The target is 4-oxalocrotonate tautomerase from Novimethylophilus sp.

Target sequence: MPCLRIETTQGWLEGRSAELFARVDAALCQVLKVPPHDSLIRLNEYPEEKLYRPVSASKCHTFIEVALFAGRTLETKRALHATLTQVIVDLGAAEDDVTIALYEVALDNWGIRGGRPASEFSFGFPITI

Starting nanobody, numbered sequentially along the chain: QVQLVETGGGLVQPGGSLRLSCAASGFTFAYIAIGWARQVPGKGLEWVSYIGFDGDKGYQDSVKGRFTISRDNAKSTVYLQMNSLKPEDTAVYYCATFLILTPNRPIIQSWGQGTQVTVSS

This is the structural model for those sequences.
């Protein structure tokens, strides 16, 4: 169950948050093999005056934080970076406007399903790929 | 951005074969799902086949067993081998990038200029 936070400047998405969520969910399913609609995806849009961007960034600059189960290979992480970047670019950003940070959280450090560590469960998808 | 250029279309008789090629962008190509969509005259764009970064393949039911997708990451190229072609396969074929929600629900993201395939006597 990945947890994502997507942060960008308000306006340029032009109300396409539903499309963004659907495409991000599909990217996660494709790359991480997680079930559809199992991920938490949050969009935070900031007024221009509340977001200090790198000098080279446009208003389309997008930061994606991904908290995920630890254990994915570098190849899977490369695919995650590439696929999520393509989602944002296809919506109108430039490739250089997208920054992604992956937060690998060990299964013991996930509290799920009534406050139990994720390490106590079996999942219907691989976590070591 | 991924740039996609299709080649290999043409006129073929029913039962014939064609091989489509797609030249795509470099390093990002290896890590995304890519494949083929087509536009049959009078219809919208529909997915045909995809291949994921991990080698997982999907085919629309109407082409299973007749079409084979492959990719060569060193050459940034995707291929579609189309055998046993039928008049119903007549369409503009587009190399496309995909998001794979489920194996039967690929989402077409972006596509190239297309190559015409005509299956006719």
């Amino acid at each position: 169950m990945p947890c994502l936070r997507i942060e960008t400047t308000q306006g340029w998405l032009e109300g396409r948050s539903a499309e963004l969520f659907a495409r991000v969910d599909a990217a996660l399913c494709q790359v991480l093999k997680v079930p559809p609609h199992d991920s938490l995806i949050r969009l935070n849009e900031y007024p221009e005056e509340k977001l200090y961007r790198p000098v080279s960034a446009s208003k389309c600059h997008t930061f994606i934080e991904v908290a995920l189960f630890a254990g994915r290979t570098l190849e899977t992480k490369r695919a995650l970076h590439a696929t999520l970047t393509q989602v944002i670019v296809d919506l109108g950003a430039a490739e250089d406007d997208v920054t992604i940070a992956l937060y690998e959280v060990a299964l013991d450090n996930w509290g799920i399903r009534g406050g139990r560590p994720a390490s106590e469960f079996s999942f219907g998808f691989p976590i070591t790929i | 951005q991924v740039q996609l250029v299709e080649t290999g279309g043409g006129l073929v008789q029913p039962g014939g074969s064609l091989r489509l090629s797609c030249a795509a962008s470099g390093f990002t190509f290896a890590y995304i799902a890519i494949g083929w969509a087509r536009q049959v005259p009078g219809k919208g764009l529909e997915w045909v086949s995809y291949i994921g970064f991990d080698g997982d393949k999907g085919y629309q039911d109407s082409v299973k067993g007749r079409f084979t997708i492959s990719r060569d990451n060193a050459k940034s190229t995707v291929y579609l081998q189309m055998n046993s072609l039928k008049p119903e396969d007549t369409a503009v074929y587009y190399c496309a990038t995909f998001l794979i929600l489920t194996p039967n629900r690929p989402i077409i993201q972006s596509w190239g200029q297309g190559t015409q395939v005509t299956v006719s006597s």

All structures and binding outcomes here are computed predictions rather than measurements.

Round 1 makes Leu101→Ile in the binder's CDR3, and it ranks worse than the starting design. Both side chains rest against target Ala26 and Pro36, but the neighbouring binder Ile100 stops packing against target Gln30. Isoleucine branches closer to the backbone than leucine, so it may nudge the loop even though its size and hydrophobicity are much the same. The starting design remains the parent, the design on which the next mutation is made.

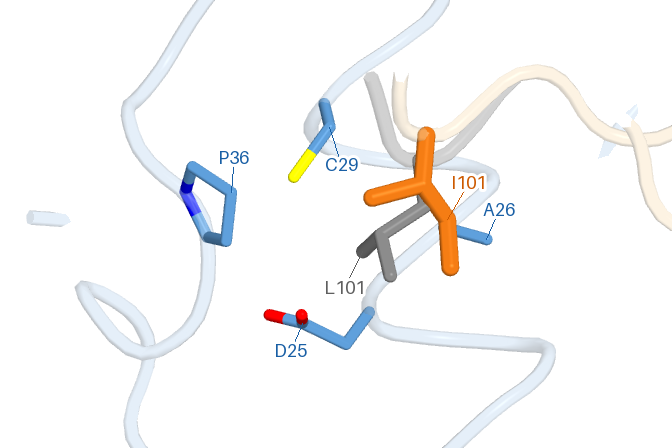
Leu101→Ile beside target Asp25, Ala26, Cys29 and Pro36, with the old side chain gray, the new one orange and target residues blue. The close-ups each come from a single predicted structure, whose polar contacts are dashed; the text counts only contacts that most of the models share.

Round 2, Ile34→Met in CDR1, ranks better. Neither residue keeps a steady contact with the target. The gains appear over in CDR3, where binder Thr102 now leans on target Pro36 and binder Ser110 hydrogen-bonds to target Asp90. The effect is presumably indirect, with the more flexible methionine altering how the nanobody supports its loops. Met34 is carried forward.

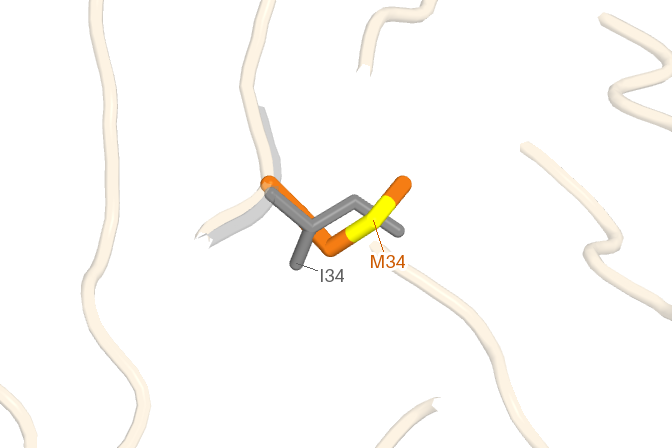
Ile34→Met, with no target residue near enough to show.

In round 3, Thr102→Ser in CDR3 ranks about level with the parent. Serine keeps the hydroxyl but lacks threonine's methyl group, and the contact with target Pro36 disappears. That contact apparently matters little, so it is unlikely to explain the previous gain by itself. The parent keeps Thr102.

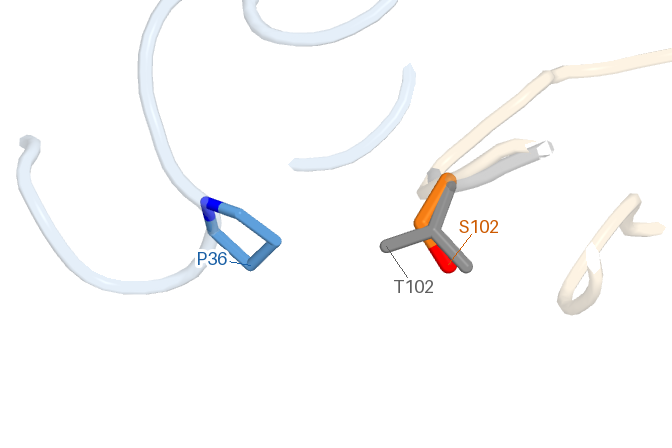
Thr102→Ser next to target Pro36.

Round 4 brings Gly58→Asn/Gln109→Ala, and the pair ranks better. Binder position 58, in CDR2, has no lasting target contact before or after. In CDR3, Gln109 lies against target Asp90, whereas the shorter alanine only grazes that residue and target Arg23. Elsewhere, binder Leu101 picks up target Asp25, while binder Phe53 loses target Val31 and binder Leu99 loses target Ala26.

Trimming a long polar side chain might let CDR3 settle differently against the helices, but the contact changes are mixed and neither mutation is tested alone. Both go into the parent.

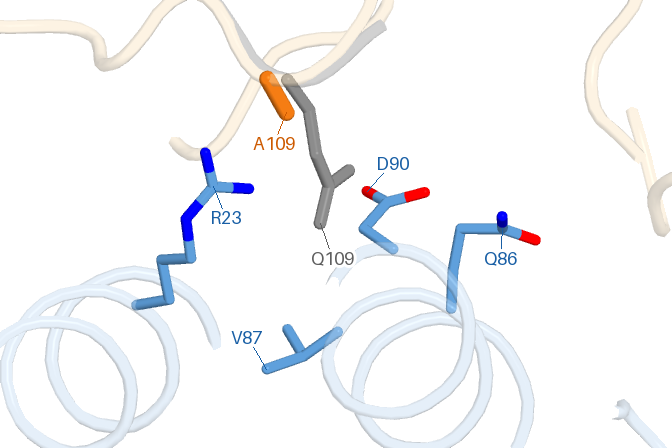
Gln109→Ala with target Arg23, Gln86, Val87 and Asp90.

With Asp54→Tyr/Ile100→His, round 5 ranks worse. In the parent, CDR2 Asp54 forms a salt bridge with target Lys33. Tyrosine instead packs against target Val31 and Lys33, and hydrogen-bonds to the Val31 backbone and to target Thr76. In CDR3, histidine still touches target Gln30 but lacks the backbone hydrogen bond that Ile100 makes to it. Packing against target Glu75 also passes from binder Tyr31 to binder Phe53.

The tyrosine's new contacts may simply fail to repay the lost charge pair and backbone bond, although the cost cannot be assigned to either mutation. Both are dropped.

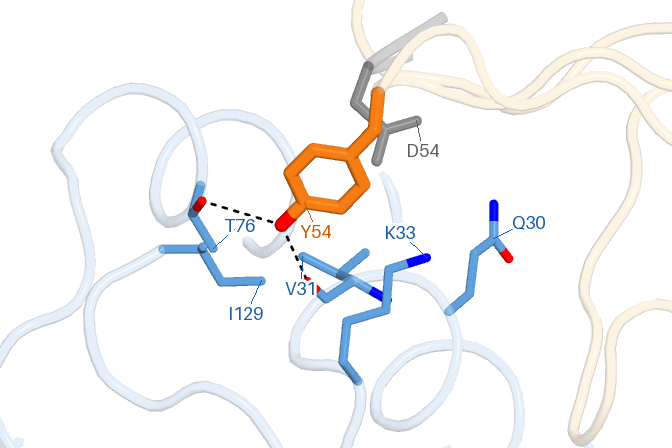
Asp54→Tyr among target Gln30, Val31, Lys33, Thr76 and Ile129.

Round 6 tries Asp56→Phe/Leu99→Val, which ranks far worse. The parent's Asp56, in CDR2, only brushes target Lys33 at this stage, while its Leu99, in CDR3, nestles against the helical target residues Arg23, Ala27 and Val87. The variant cannot be placed reliably on the target, so there are no new contacts to read. Valine may be too short for that patch, or a bulky ring may be a poor substitute for an acid near the lysine. The parent is unchanged.

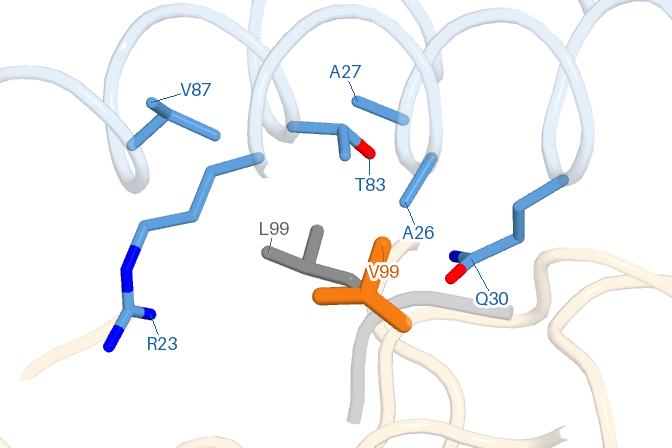
Leu99→Val with target Arg23, Ala26, Ala27, Gln30, Thr83 and Val87.

Ile32→Thr/Leu99→Lys, in round 7, also ranks far worse. Binder Ile32, in CDR1, normally sits against target Ala82 and Thr83, so both mutations put polar groups where the parent uses hydrocarbon. No trustworthy arrangement of the complex emerges. A lysine at binder position 99 would plausibly have to shed water beside target Ala27 and Val87 while bringing its positive charge near target Arg23, though the threonine may share the blame. Neither is kept.

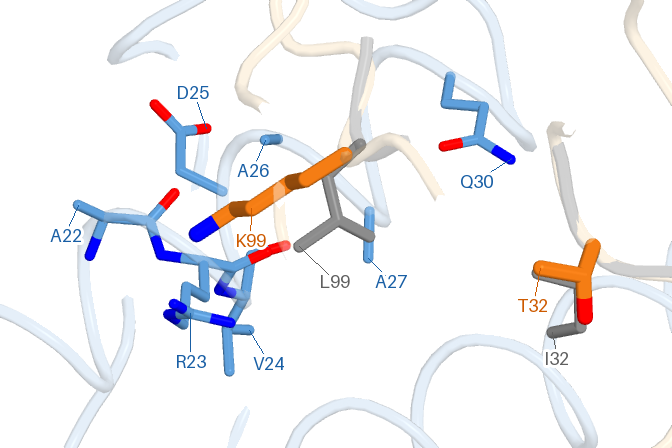
Ile32→Thr/Leu99→Lys laid onto the parent's pose, with target residues including Arg23, Ala26, Ala27 and Gln30.

Round 8 introduces Thr28→Asn/Arg105→Asp, and the result ranks better. In CDR1, Thr28 only skims target Ala82 and Glu95, whereas asparagine packs against Ala82. Binder position 105, in CDR3, holds no steady target contact with either charge, but nearby binder Ile107 gains one with target Arg23.

A closer fit in CDR1 could be responsible. So could the charge reversal, which might reshape CDR3 or ease its approach to the target arginine. The round does not separate them, and both mutations join the parent.

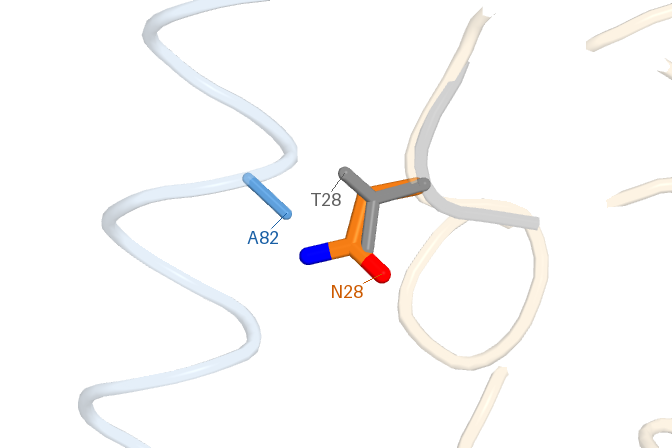
Thr28→Asn beside target Ala82.

Round 9 is the single CDR3 mutation Phe98→Ser, and it ranks far worse. Either residue makes only glancing contact with target Gln30, so direct packing explains little. However, binder Ile100 loses its backbone-to-backbone hydrogen bond with that glutamine, and a new contact between binder Ile32 and target Gln86 evidently does not compensate. The aromatic ring probably braces CDR3 in a shape that presents its backbone to the target. Phe98 stays.

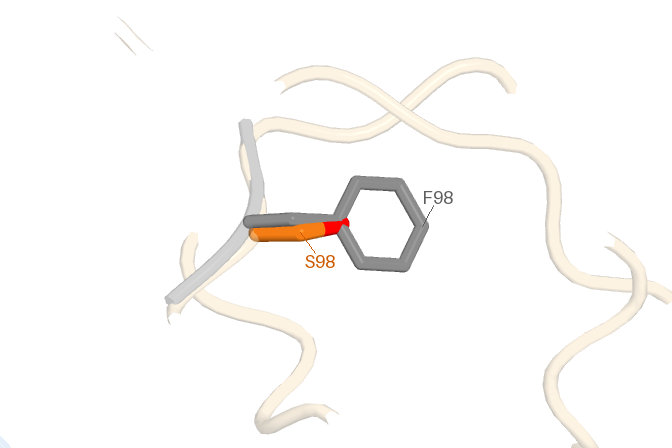
Phe98→Ser, with no target residue close enough to be drawn.

In round 10, Ile32→Val/Leu99→Ile ranks far worse than the parent. Both swaps preserve hydrophobic character, yet the prediction no longer settles on a dependable pose. Valine removes a carbon from the side chain facing target Ala82 and Thr83, and isoleucine moves the branch point of the one facing target Arg23, Ala27 and Val87. This suggests that shape matters as well as greasiness at one or both sites. The pair is discarded.

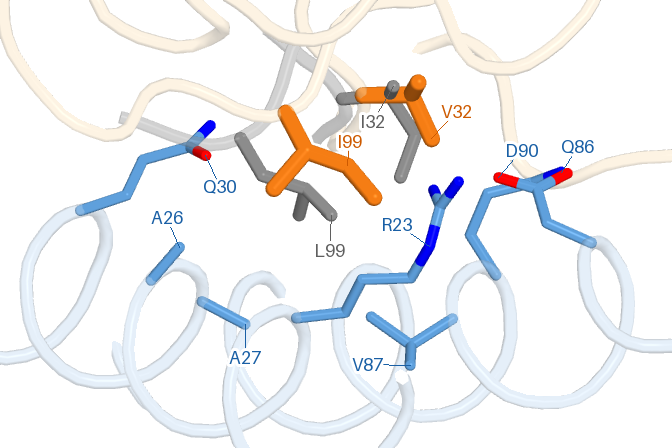
Ile32→Val/Leu99→Ile with target Arg23, Ala26, Ala27, Gln30, Gln86, Val87 and Asp90.

Round 11 puts Phe53→Arg into CDR2, and the design ranks worse. Arginine preserves the packing against target Ala79, but binder Asp54 and Asp56, which both form salt bridges to target Lys33 in the current parent, lose them. Binder Tyr31 also gives up its backbone hydrogen bond to target Thr83 while gaining contact with target Ala82. A positive charge beside the two acids may compete for them or repel the lysine. The parent retains Phe53.

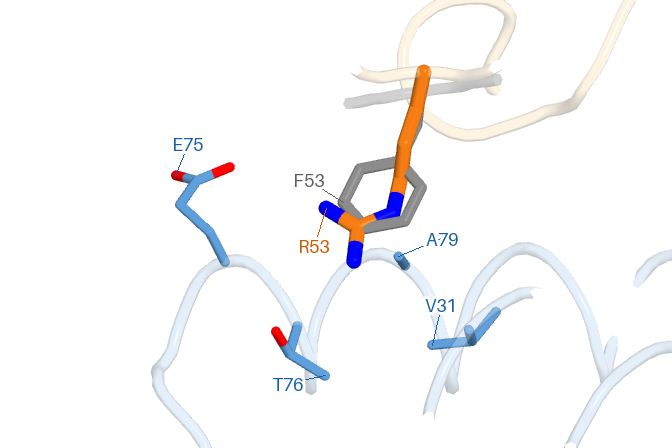
Phe53→Arg near target Val31, Glu75, Thr76 and Ala79.

Leu99→Gln stands alone in round 12 and ranks far worse. Where leucine fits against target Arg23, Ala27 and Val87, the glutamine variant has no convincing placement at all. Glutamine is of broadly similar size, but its amide would likely find few hydrogen-bond partners on this largely nonpolar patch. This time the loss belongs to binder position 99 alone, which makes it a reasonable suspect in the earlier pairs too. Leucine remains.

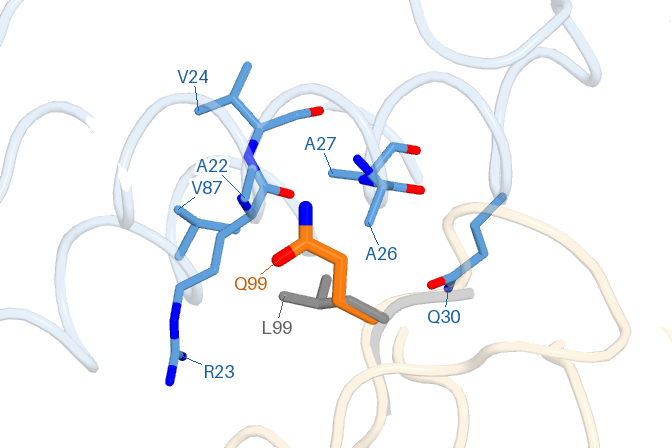
Leu99→Gln superimposed on the parent's pose, with target residues including Arg23, Ala27, Gln30 and Val87.

Round 13 tests Asp56→Glu in CDR2, and it ranks about the same. Glutamate reaches one methylene farther but makes the same salt bridge with target Lys33. That lysine has a long, flexible side chain and sits in a loop, so it can probably accommodate either acid. With nothing gained, the parent keeps Asp56.

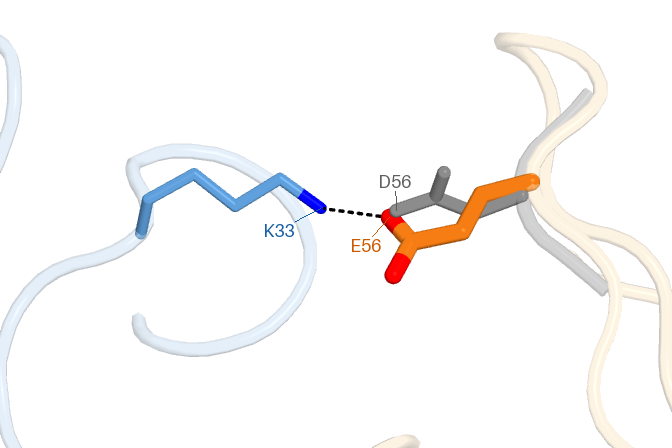
Asp56→Glu beside target Lys33.

Round 14 combines Asp56→Glu/Lys57→Thr, and the ranking is again essentially unchanged. The salt bridge to target Lys33 persists, and binder position 57 has no consistent target contact as lysine or threonine. Removing a positive charge next to the CDR2 acids might be expected to help, but this one seems to have little bearing on the interface. Neither mutation is adopted.

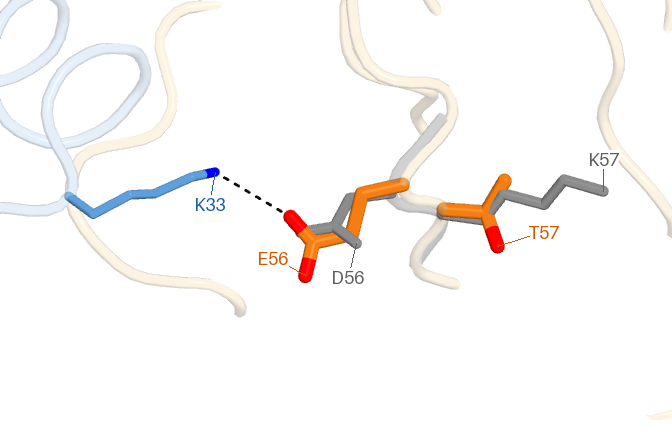
Asp56→Glu/Lys57→Thr with target Lys33.

For round 15, Leu99→Pro/Ile100→Thr ranks far worse. In the parent, these adjacent CDR3 residues do different jobs: Leu99 covers its hydrophobic patch, while Ile100 packs against target Gln30 and hydrogen-bonds to it through the backbone. The variant's position on the target is too uncertain to interpret. Proline has less reach than leucine, restricts the backbone and removes an amide hydrogen, so it could upset both jobs, and threonine offers less nonpolar surface. The parent stands.

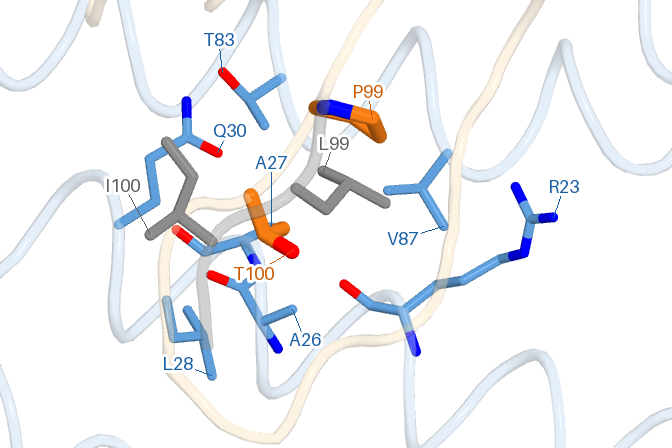
Leu99→Pro/Ile100→Thr laid onto the parent's pose, with target residues including Arg23, Ala27, Gln30, Thr83 and Val87.

Round 16, Leu99→Trp/Leu101→Ile, ranks far worse as well. The parent's Leu101 lies against target Asp25, Ala26 and Pro36, close to the patch held by binder Leu99, but the variant yields no reliable complex for comparison. Tryptophan is plausibly too bulky for the space by target Ala27 and Val87. Leu101→Ile already carries a smaller penalty on its own in round 1, on an earlier parent, so both may contribute. Both leucines are retained.

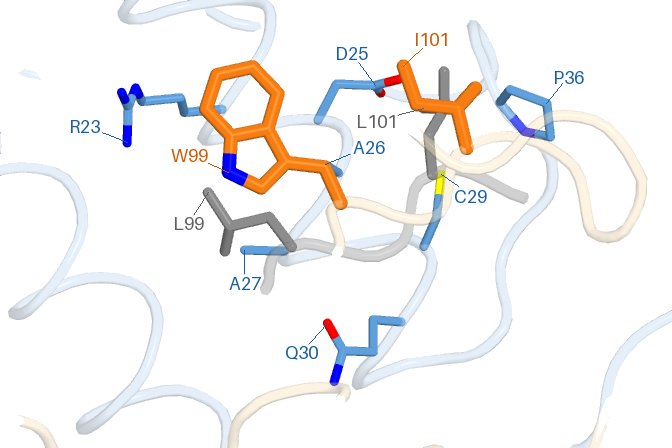
Leu99→Trp/Leu101→Ile among target Arg23, Asp25, Ala26, Ala27, Cys29, Gln30 and Pro36.

Round 17 makes Asn28→Asp in CDR1, and it ranks far worse. Asparagine rests on target Ala82, but with aspartate the nanobody is modelled in a different pose, where the new acid forms a salt bridge with target Lys33. The two side chains are nearly the same shape, so charge is the likely cause. An acid may be unwelcome near target Glu95, which the original threonine grazes, or may favor a competing arrangement around the lysine. Asn28 is kept.

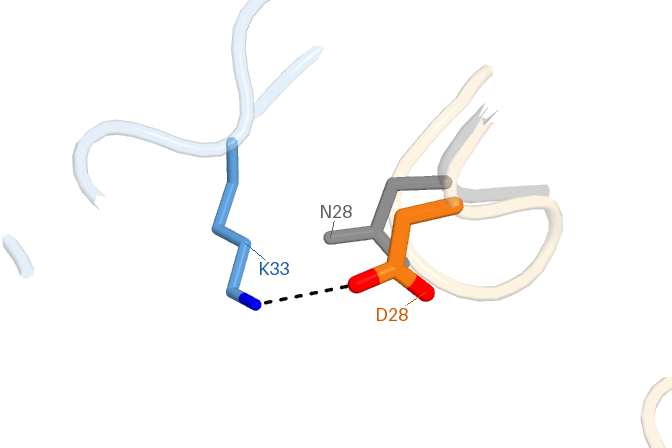
Asn28→Asp with target Lys33, the parent binder laid onto the variant's pose.

The best design overall is the parent from round 8, carrying Thr28→Asn/Ile34→Met/Gly58→Asn/Arg105→Asp/Gln109→Ala. It ranks far better than the starting nanobody, and its interface is predicted with confidence.

Final sequence: QVQLVETGGGLVQPGGSLRLSCAASGFNFAYIAMGWARQVPGKGLEWVSYIGFDGDKNYQDSVKGRFTISRDNAKSTVYLQMNSLKPEDTAVYYCATFLILTPNDPIIASWGQGTQVTVSS

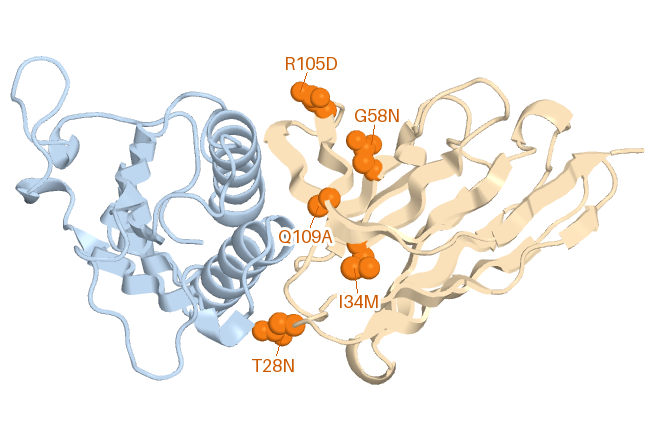
The whole final complex, with the target pale blue, the binder pale orange and the side chains that differ from the start as orange spheres.

Against this target, the predictions most clearly favor a leucine at binder position 99, set against target Arg23, Ala27 and Val87. Every variant that replaces it ranks far worse, although only glutamine is tested alone. Around it, they favor binder Ile100 with its backbone bonded to target Gln30, leucine over isoleucine at binder position 101, and binder Phe98 as an apparent support for the loop. Binder Ile107 and Ser110 extend this surface to target Arg23 and Asp90, respectively.

In CDR2, the preference is for acids facing target Lys33, with aspartate at binder position 54 and either aspartate or glutamate at 56, and for binder Phe53 rather than arginine against target Ala79. In CDR1, the favored design has a neutral Asn28 on target Ala82 and a hydrophobic Ile32 on target Ala82 and Thr83. Binder Tyr31 lies along target Glu75, Arg78 and Ala79 and hydrogen-bonds to target Glu75 and Thr83, though no round tests a substitute.

The changes to avoid are polar or reshaped side chains in the hydrophobic stretch of CDR3, a positive charge at binder position 53 and a negative one at 28. The predicted gains all come from mutations at the edge of the interface or away from direct contact, with the central side chains left in place.